# Fitting a minibinder to a putative ester cyclase

The binder covers a stretch of exposed β-strands and a neighboring helix on a putative ester cyclase from Sphaerisporangium, a surface that mixes hydrophobic side chains with polar and charged ones. All structures and binding outcomes here are computational estimates, and none has been measured.

Target sequence: MSHSDDFTDRFVEAWNAHDISALVRLFHPDGVMVAPGGVGEDHEQIASMLEQFMIAFPDIKLTLWTALPSGESTALEMVLSGTHLGPFLLPGGGTLSPTGRPIAVRTCTFTTLEGGRIISHRVFFDQFELATQLGCTLHPPDEG

Starting binder: MDDEFEKIVNEAEKSIKALMKKAKDDDDKNILETLKERAQDIKESGPGAVNISQLFAIISMLFRFKEKLR

Predicted structure:
Amino acid sequence: MSHSDDFTDRFVEAWNAHDISALVRLFHPDGVMVAPGGVGEDHEQIASMLEQFMIAFPDIKLTLWTALPSGESTALEMVLSGTHLGPFLLPGGGTLSPTGRPIAVRTCTFTTLEGGRIISHRVFFDQFELATQLGCTLHPPDEG
Amino acid sequence: MDDEFEKIVNEAEKSIKALMKKAKDDDDKNILETLKERAQDIKESGPGAVNISQLFAIISMLFRFKEKLR
Repeated sequence: MSHSDDFTDRFVEAWNAHDISALVRLFHPDGVMVAPGGVGEDHEQIASMLEQFMIAFPDIKLTLWTALPSGESTALEMVLSGTHLGPFLLPGGGTLSPTGRPIAVRTCTFTTLEGGRIISHRVFFDQFELATQLGCTLHPPDEG
Repeated sequence: MDDEFEKIVNEAEKSIKALMKKAKDDDDKNILETLKERAQDIKESGPGAVNISQLFAIISMLFRFKEKLR
């Protein structure tokens, strides 16, 4: 077990405590968070992105499966789980009202540290997987 | 009703039950419980592009659980 495991544990603990201030403090002042739904280019934007997840899923939890450190970077394999009990912001504007549906979404992150703080946090999950778990459907483009 | 679809869902449910007995971590158990509920919903609503996609995602997670709990 390495020192990078200690940082990873603190990140997951802060996320699962829904401690947005603690999470944001892990980011370098120039740190960027990139997720399927948007980009946070400063601490205020990053905090807003994290808060949106916790509003939509008040019981949201990251379950760590694998951590693969390499230099200043770490790839994480996790499951994002929770219950859709708050408004979920849609990419085109508007919100999806709470459905009460549970989610369990495979999630990967690639996180790079600079001076012990996150300079780059890239989040990957399948938006189709998430949307279908929430009861959304996909329509072919030719049918409008 | 699609016999192959229902057979695959039944196999997934059986695998979930077996993995729940092996899981020791509460977080893993909670994830498996969510998969169990989803599999049951899929079984009740039958095949369709969305349900087939969800079933494959469940199966993918169950294979990963089998590796993790080996």

The 70-residue binder presents its second and third helices. From helix 2, D27 pairs with target K61, I31 rests on target T63 and V79, and T34 lies against target P102 and A104. From helix 3, V50, Q54 and A57 meet the target helix, while M61, R64, F65 and K68 surround target W65. Every mutation is in the binder, and each variant is built on and compared with the working design, the best so far.

## 1. E13→Q

With E13→Q, the binder is predicted to hold the target about as tightly as before. Neither side chain at this helix 1 position makes a lasting contact with the target, which probably explains why removing the charge matters so little. The starting sequence remains the working design.

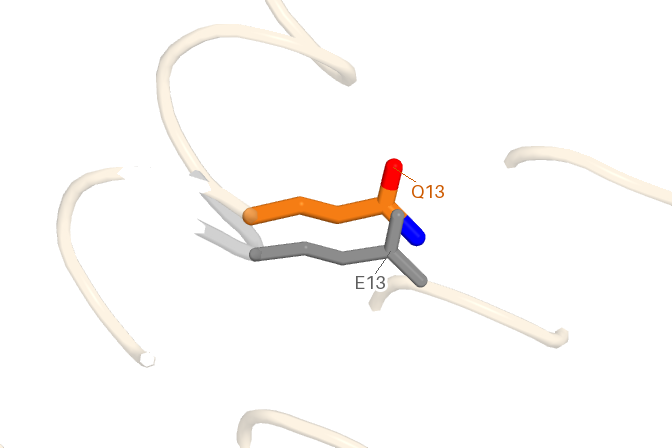
E13→Q has no target residue near enough to draw; close-ups show the old side chain in gray, the new in orange and target residues in blue. Dashes in these pictures mark polar contacts in a single prediction; the text goes by what most predictions agree on, which may be fewer bonds.

## 2. S60→A and F65→L

The bottom line on S60→A with F65→L is essentially unchanged predicted binding. In helix 3, alanine gives up the serine's hydrogen bond to target R106, while leucine takes over the phenylalanine's contact with target W65. Neither that bond nor the aromatic ring seems essential. The pair is not kept.

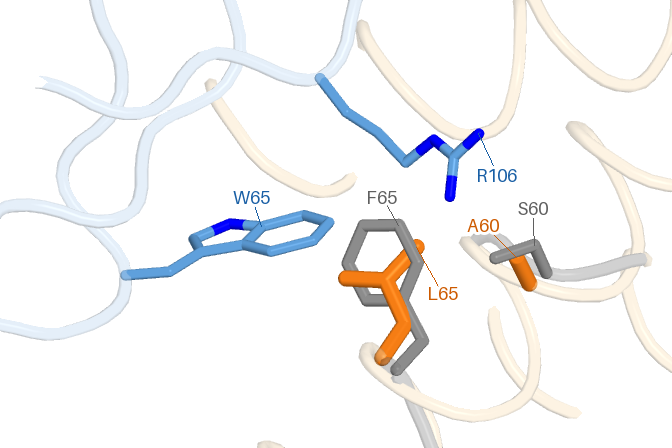
S60→A and F65→L, with target W65 and R106.

## 3. A57→T and K68→R

Helix 3 is altered by A57→T and K68→R, and the modelled grip tightens. T57 lies against target E129, as alanine did. R68 keeps the lysine's contact with target W65 and adds a hydrogen bond to its backbone. That bond is a plausible contributor, though the mutations are not separated here. Both enter the working design.

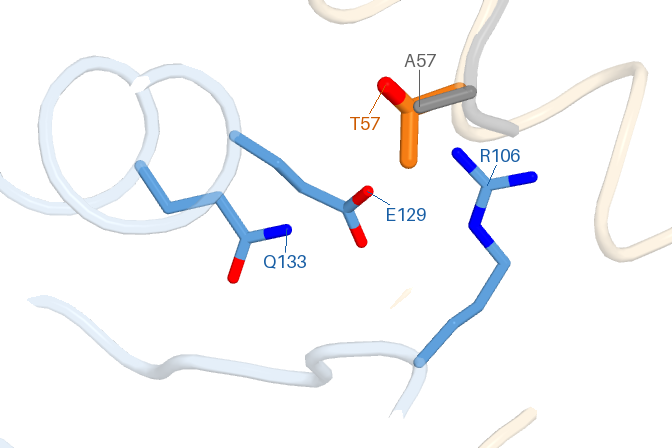
A57→T, with target R106, E129 and Q133.

## 4. I31→E and F65→R

Consider I31→E with F65→R. Together they are predicted to hurt binding badly, and the binder can no longer be placed reliably. Both put charge where a hydrophobic side chain covered the strands, I31 over target T63 and V79, and F65 over target W65. The cost of burying charge is a likely reason. The variant is dropped.

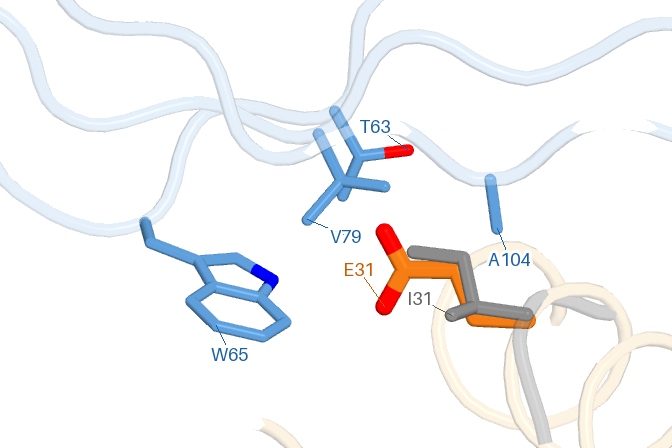
I31→E laid onto the earlier design's pose, with target T63, W65, V79 and A104.

## 5. D28→E and R64→H

Once D28→E and R64→H are in the sequence, expected affinity is much lower, with no dependable binding pose. D28, in helix 2, only grazed target T63 and W65. R64 lay against target W65, hydrogen-bonded to target T66 and formed a salt bridge with target E77. Histidine, shorter and mostly neutral, is therefore the likelier culprit. Neither is retained.

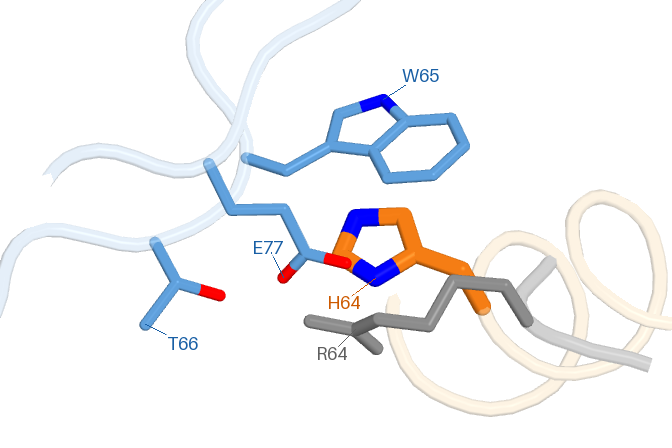
R64→H, with target W65, T66 and E77.

## 6. R68→A

With R68→A, the binder appears in the model to bind less tightly. Alanine loses both the contact with target W65 and the hydrogen bond to its backbone. As the only mutation, it shows that the long side chain here contributes to the predicted interface. R68 stays.

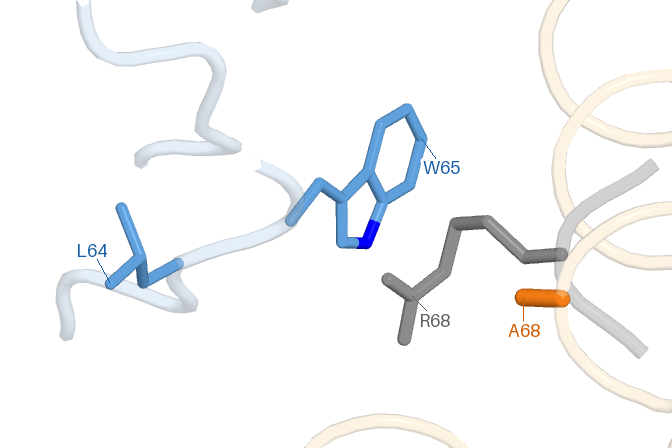
R68→A, with target L64 and W65.

## 7. Q54→N, R64→N and F65→W

For Q54→N, R64→N and F65→W, the upshot is far poorer predicted binding and an uncertain pose. The mutations shorten the side chain touching target T132, remove the charge paired with target E77, and enlarge the ring beside target W65. Losing R64 is again suspect, but crowding could also contribute. The working design stands.

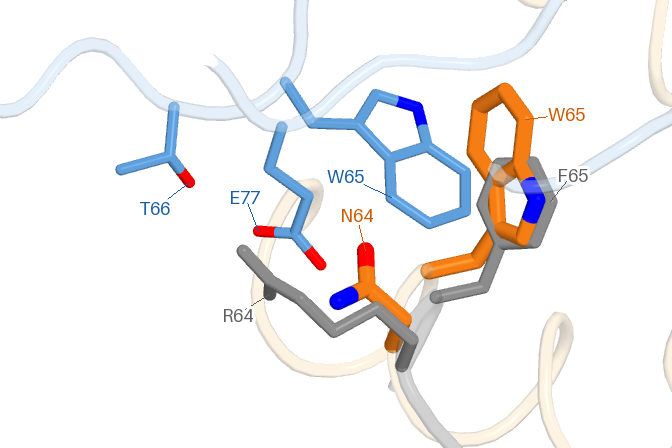
R64→N and F65→W, with target W65, T66 and E77.

## 8. I31→L, M61→W and R64→Y

The binder takes I31→L, M61→W and R64→Y, and its computed grip loosens sharply, leaving no trustworthy pose. Leucine reshapes the contact with target T63 and V79. Tryptophan may be too bulky for the methionine's place against target V79 and R106, and tyrosine cannot form a salt bridge with target E77. All are discarded.

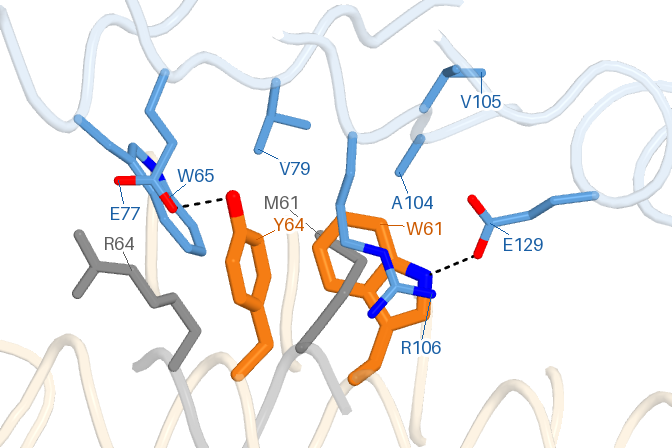
M61→W and R64→Y, with target W65, E77, V79, R106 and their neighbors.

## 9. T34→I, E37→W and Q54→V

Take T34→I, E37→W and Q54→V. They are predicted to help binding. In helix 2, I34 adds target I103 to the threonine's contacts with P102 and A104. W37 lies against target R101 and P102, where glutamate merely brushed the proline, and binder D41 gains a salt bridge to R101. In helix 3, V54 makes less contact with target T132 than glutamine did. Better hydrophobic coverage around the proline probably drives the gain, and all three mutations go forward.

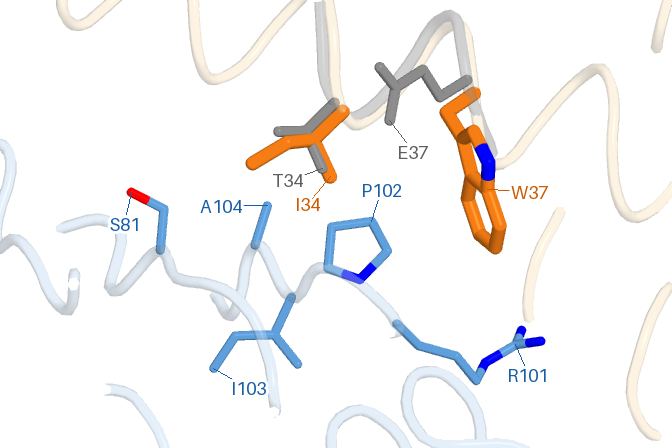
T34→I and E37→W, with target S81 and R101 through A104.

## 10. N30→Q and R68→Y

Once N30→Q and R68→Y are introduced, predicted affinity falls. Q30, in helix 2, only skims target K61 and S81, and Y68 still touches target W65. The arginine's backbone hydrogen bond is absent from the current working model anyway, so the contacts offer no clear explanation. The pair is set aside.

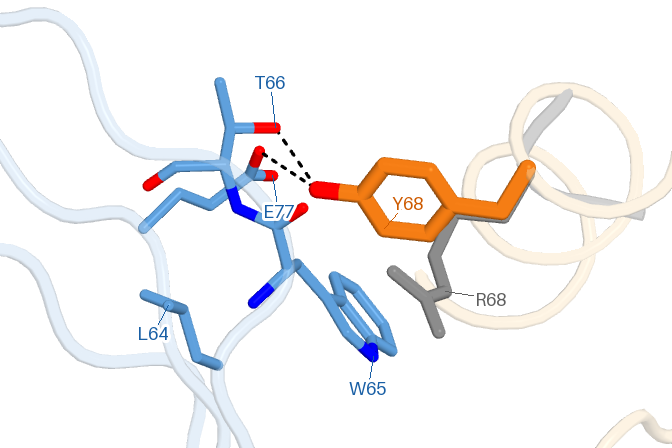
R68→Y, with target L64, W65, T66 and E77.

## 11. D28→E, R64→L and R68→Y

With D28→E, R64→L and R68→Y, the binder is expected to bind far less tightly, and its placement becomes unreliable. D28 was only a marginal contact, but both arginines beside target W65 are now gone. Leucine can neither hydrogen-bond to target T66 nor pair with target E77, which may account for much of the loss. Nothing is carried forward.

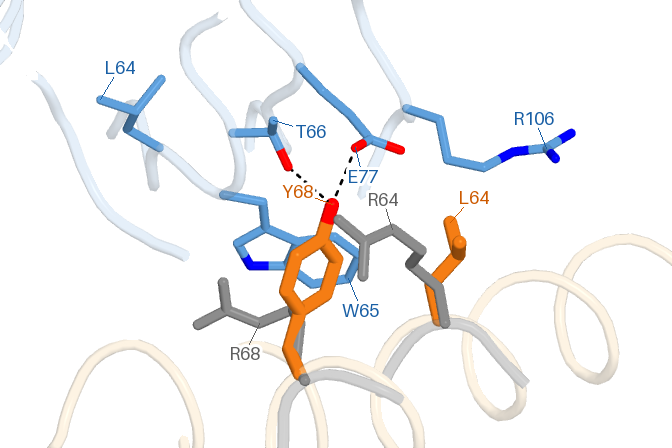
R64→L and R68→Y, with target L64, W65, T66, E77 and R106.

## 12. I34→H, V54→Q and R68→I

The net result of I34→H, V54→Q and R68→I is poorer predicted binding. Each new side chain keeps its predecessor's partners on the target: P102 through A104, T132 and W65, respectively. Binder T57 gains a hydrogen bond to target E129, but binder W37 slips off target R101. Polar histidine may suit this patch less well than isoleucine, though losing R68 could matter as much. The variant is dropped.

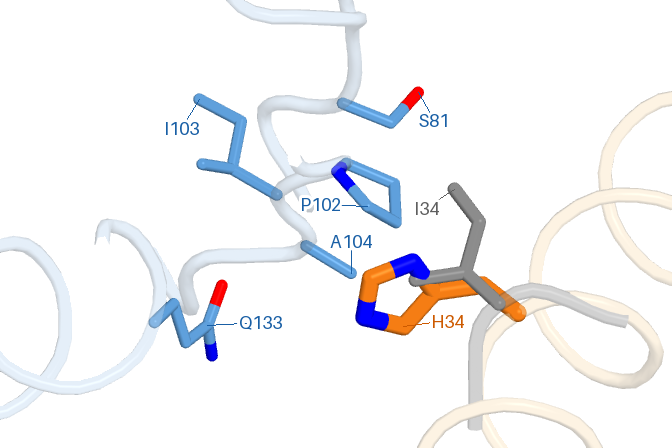
I34→H, with target S81, P102, I103, A104 and Q133.

## 13. R38→H

Helix 2 is altered by R38→H, and the modelled grip tightens. Histidine still touches target Q133 but trades the arginine's hydrogen bond there for one to the backbone of target P102. Binder V54 also settles against target T132, and binder T57 hydrogen-bonds to target E129. The shorter side chain may let both helices seat better. H38 joins the working design.

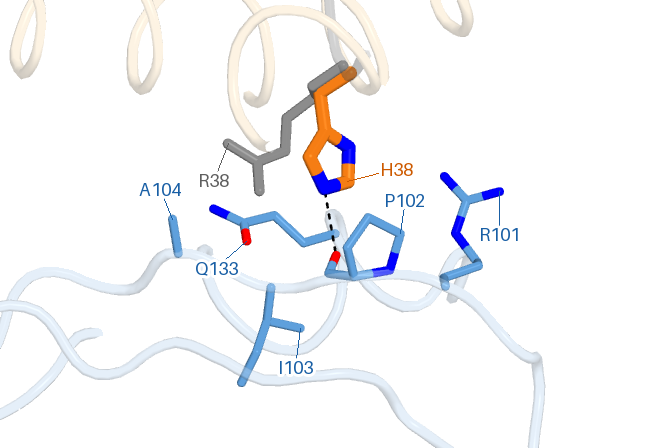
R38→H, with target R101 through A104 and Q133.

## 14. I31→M, L35→F and R68→Q

Now consider I31→M, L35→F and R68→Q. They are predicted to hurt binding severely. M31 reaches target W65 as well as T63 and V79, while F35, like leucine, hardly meets target A104. Q68 preserves the backbone hydrogen bond that R68 again makes to target W65. However, binder D27 loses its packing against target T63, and binder F65 comes off target W65. Extra bulk in helix 2 may disturb the fit, though these contacts explain so large a loss only partly. None is kept.

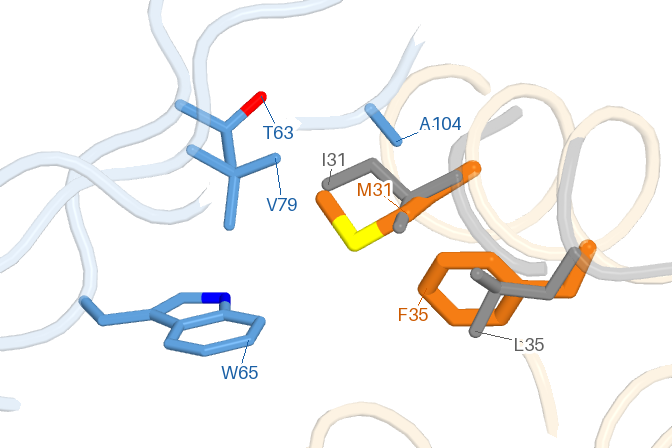
I31→M and L35→F, with target T63, W65, V79 and A104.

## 15. H38→L, V50→E and M61→L

Once H38→L, V50→E and M61→L are in place, expected affinity is about the same. L38 loses the hydrogen bond to target P102. E50 keeps the valine's contacts with target T132 and T137 and adds a hydrogen bond to the backbone of target L138. L61 trades target V79 and A104 for W65, and binder S60 hydrogen-bonds to target R106. Gains and losses may cancel, and the working design is unchanged.

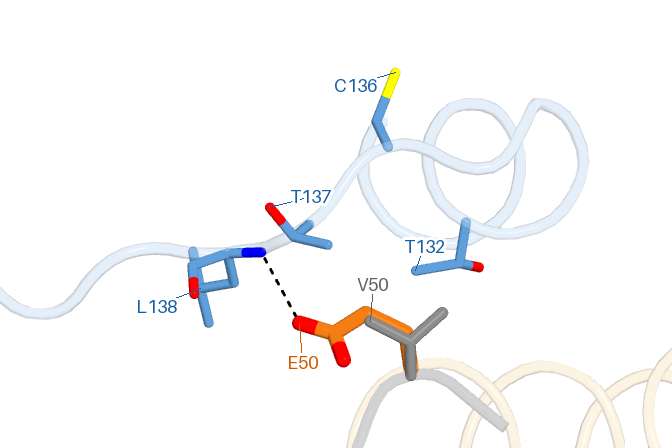
V50→E, with target T132, C136, T137 and L138.

## 16. V50→E, I52→L and S53→K

With V50→E, I52→L and S53→K in helix 3, the binder is predicted to bind more tightly. E50 again bonds to the backbone of target L138, and position 52 stays out of contact. Where serine touched only target F128, K53 extends along F128, E129 and T132 and forms a salt bridge with target D126. These additions seem to outweigh its nearness to the like charge of target R106, although lysine's share is not isolated. All three are adopted.

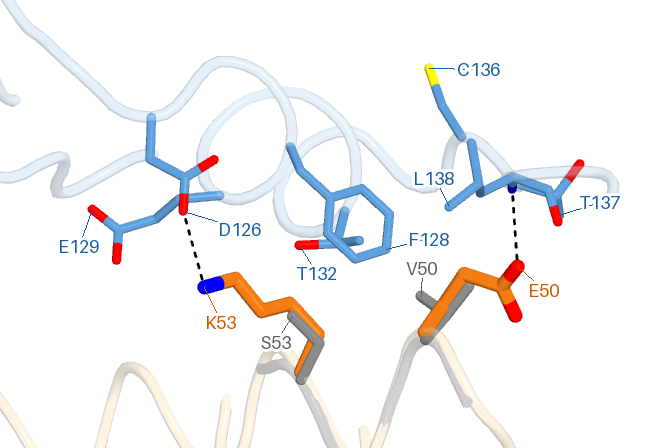
V50→E and S53→K, with target D126, F128, E129, T132 and C136 through L138.

## 17. E50→W and K53→H

The bottom line on E50→W with K53→H is weaker predicted binding. W50 retains the backbone hydrogen bond and lies against target F128, T137 and L138, but leaves T132. H53 touches only target F128, giving up the salt bridge with target D126. The added aromatic surface apparently cannot replace the lysine's reach and charge. E50 and K53 stay.

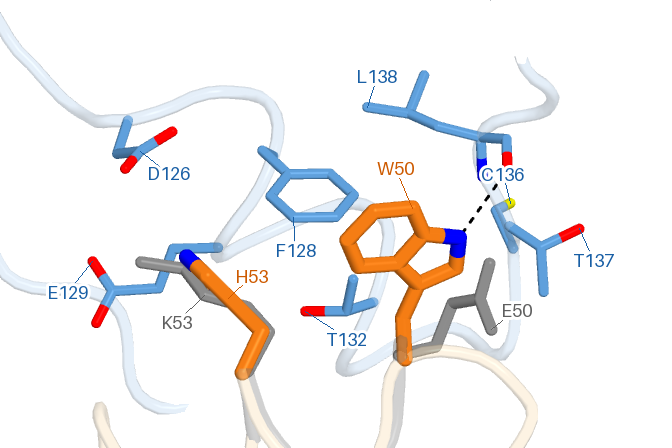
E50→W and K53→H, with target D126, F128, E129, T132 and C136 through L138.

## 18. D41→S and R64→L

The binder is altered by D41→S and R64→L, and its computed grip loosens. S41 loses the salt bridge to target R101. L64 touches target W65 and R106 but gives up the polar bonds to target T66 and E77. Binder M61 gains contact with target A104, while binder H38 loses its packing against target P102. The lost salt bridges probably explain the decline, though a pose can evidently survive without R64. The pair is not adopted.

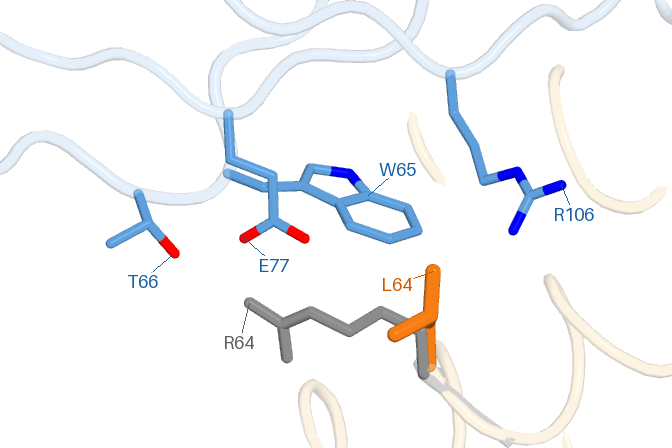
R64→L, with target W65, T66, E77 and R106.

## The final design

The best design is variant 16, predicted to bind far better than the start and with a confidently modelled interface. It carries T34→I, E37→W, R38→H, V50→E, I52→L, S53→K, Q54→V, A57→T and K68→R.

Final binder: MDDEFEKIVNEAEKSIKALMKKAKDDDDKNILEILKWHAQDIKESGPGAENLKVLFTIISMLFRFKERLR

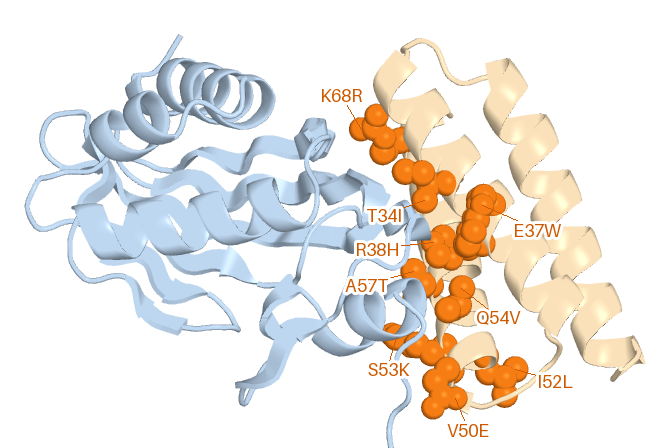
The final complex, with the target in pale blue, the binder in pale orange and side chains that differ from the start as orange spheres.

## What this target wants

Over the strands, the predictions favor moderately sized hydrophobic side chains at binder positions 31, 61 and 65, covering target T63, V79 and W65. They favor arginine at 64, paired with target E77, and at 68, alongside target W65. Every variant replacing I31, R64 or R68 fares worse, although only R68 is changed alone.

Around target P102, the favored binder residues are hydrophobic I34, aromatic W37 and H38, which can hydrogen-bond to the backbone. Along the target helix and its flanking loops, they are E50 reaching the backbone of target L138, a long, positive K53 reaching target D126, and compact V54 and T57. At the edges, binder D27 and D41 pair with target K61 and R101.

The predictions argue against putting charge at binder positions 31 and 65, adding bulk over the strands, or exchanging salt bridges for nonpolar contact. Most of these lessons rest on combined mutations, so they say more about each patch than about any single residue.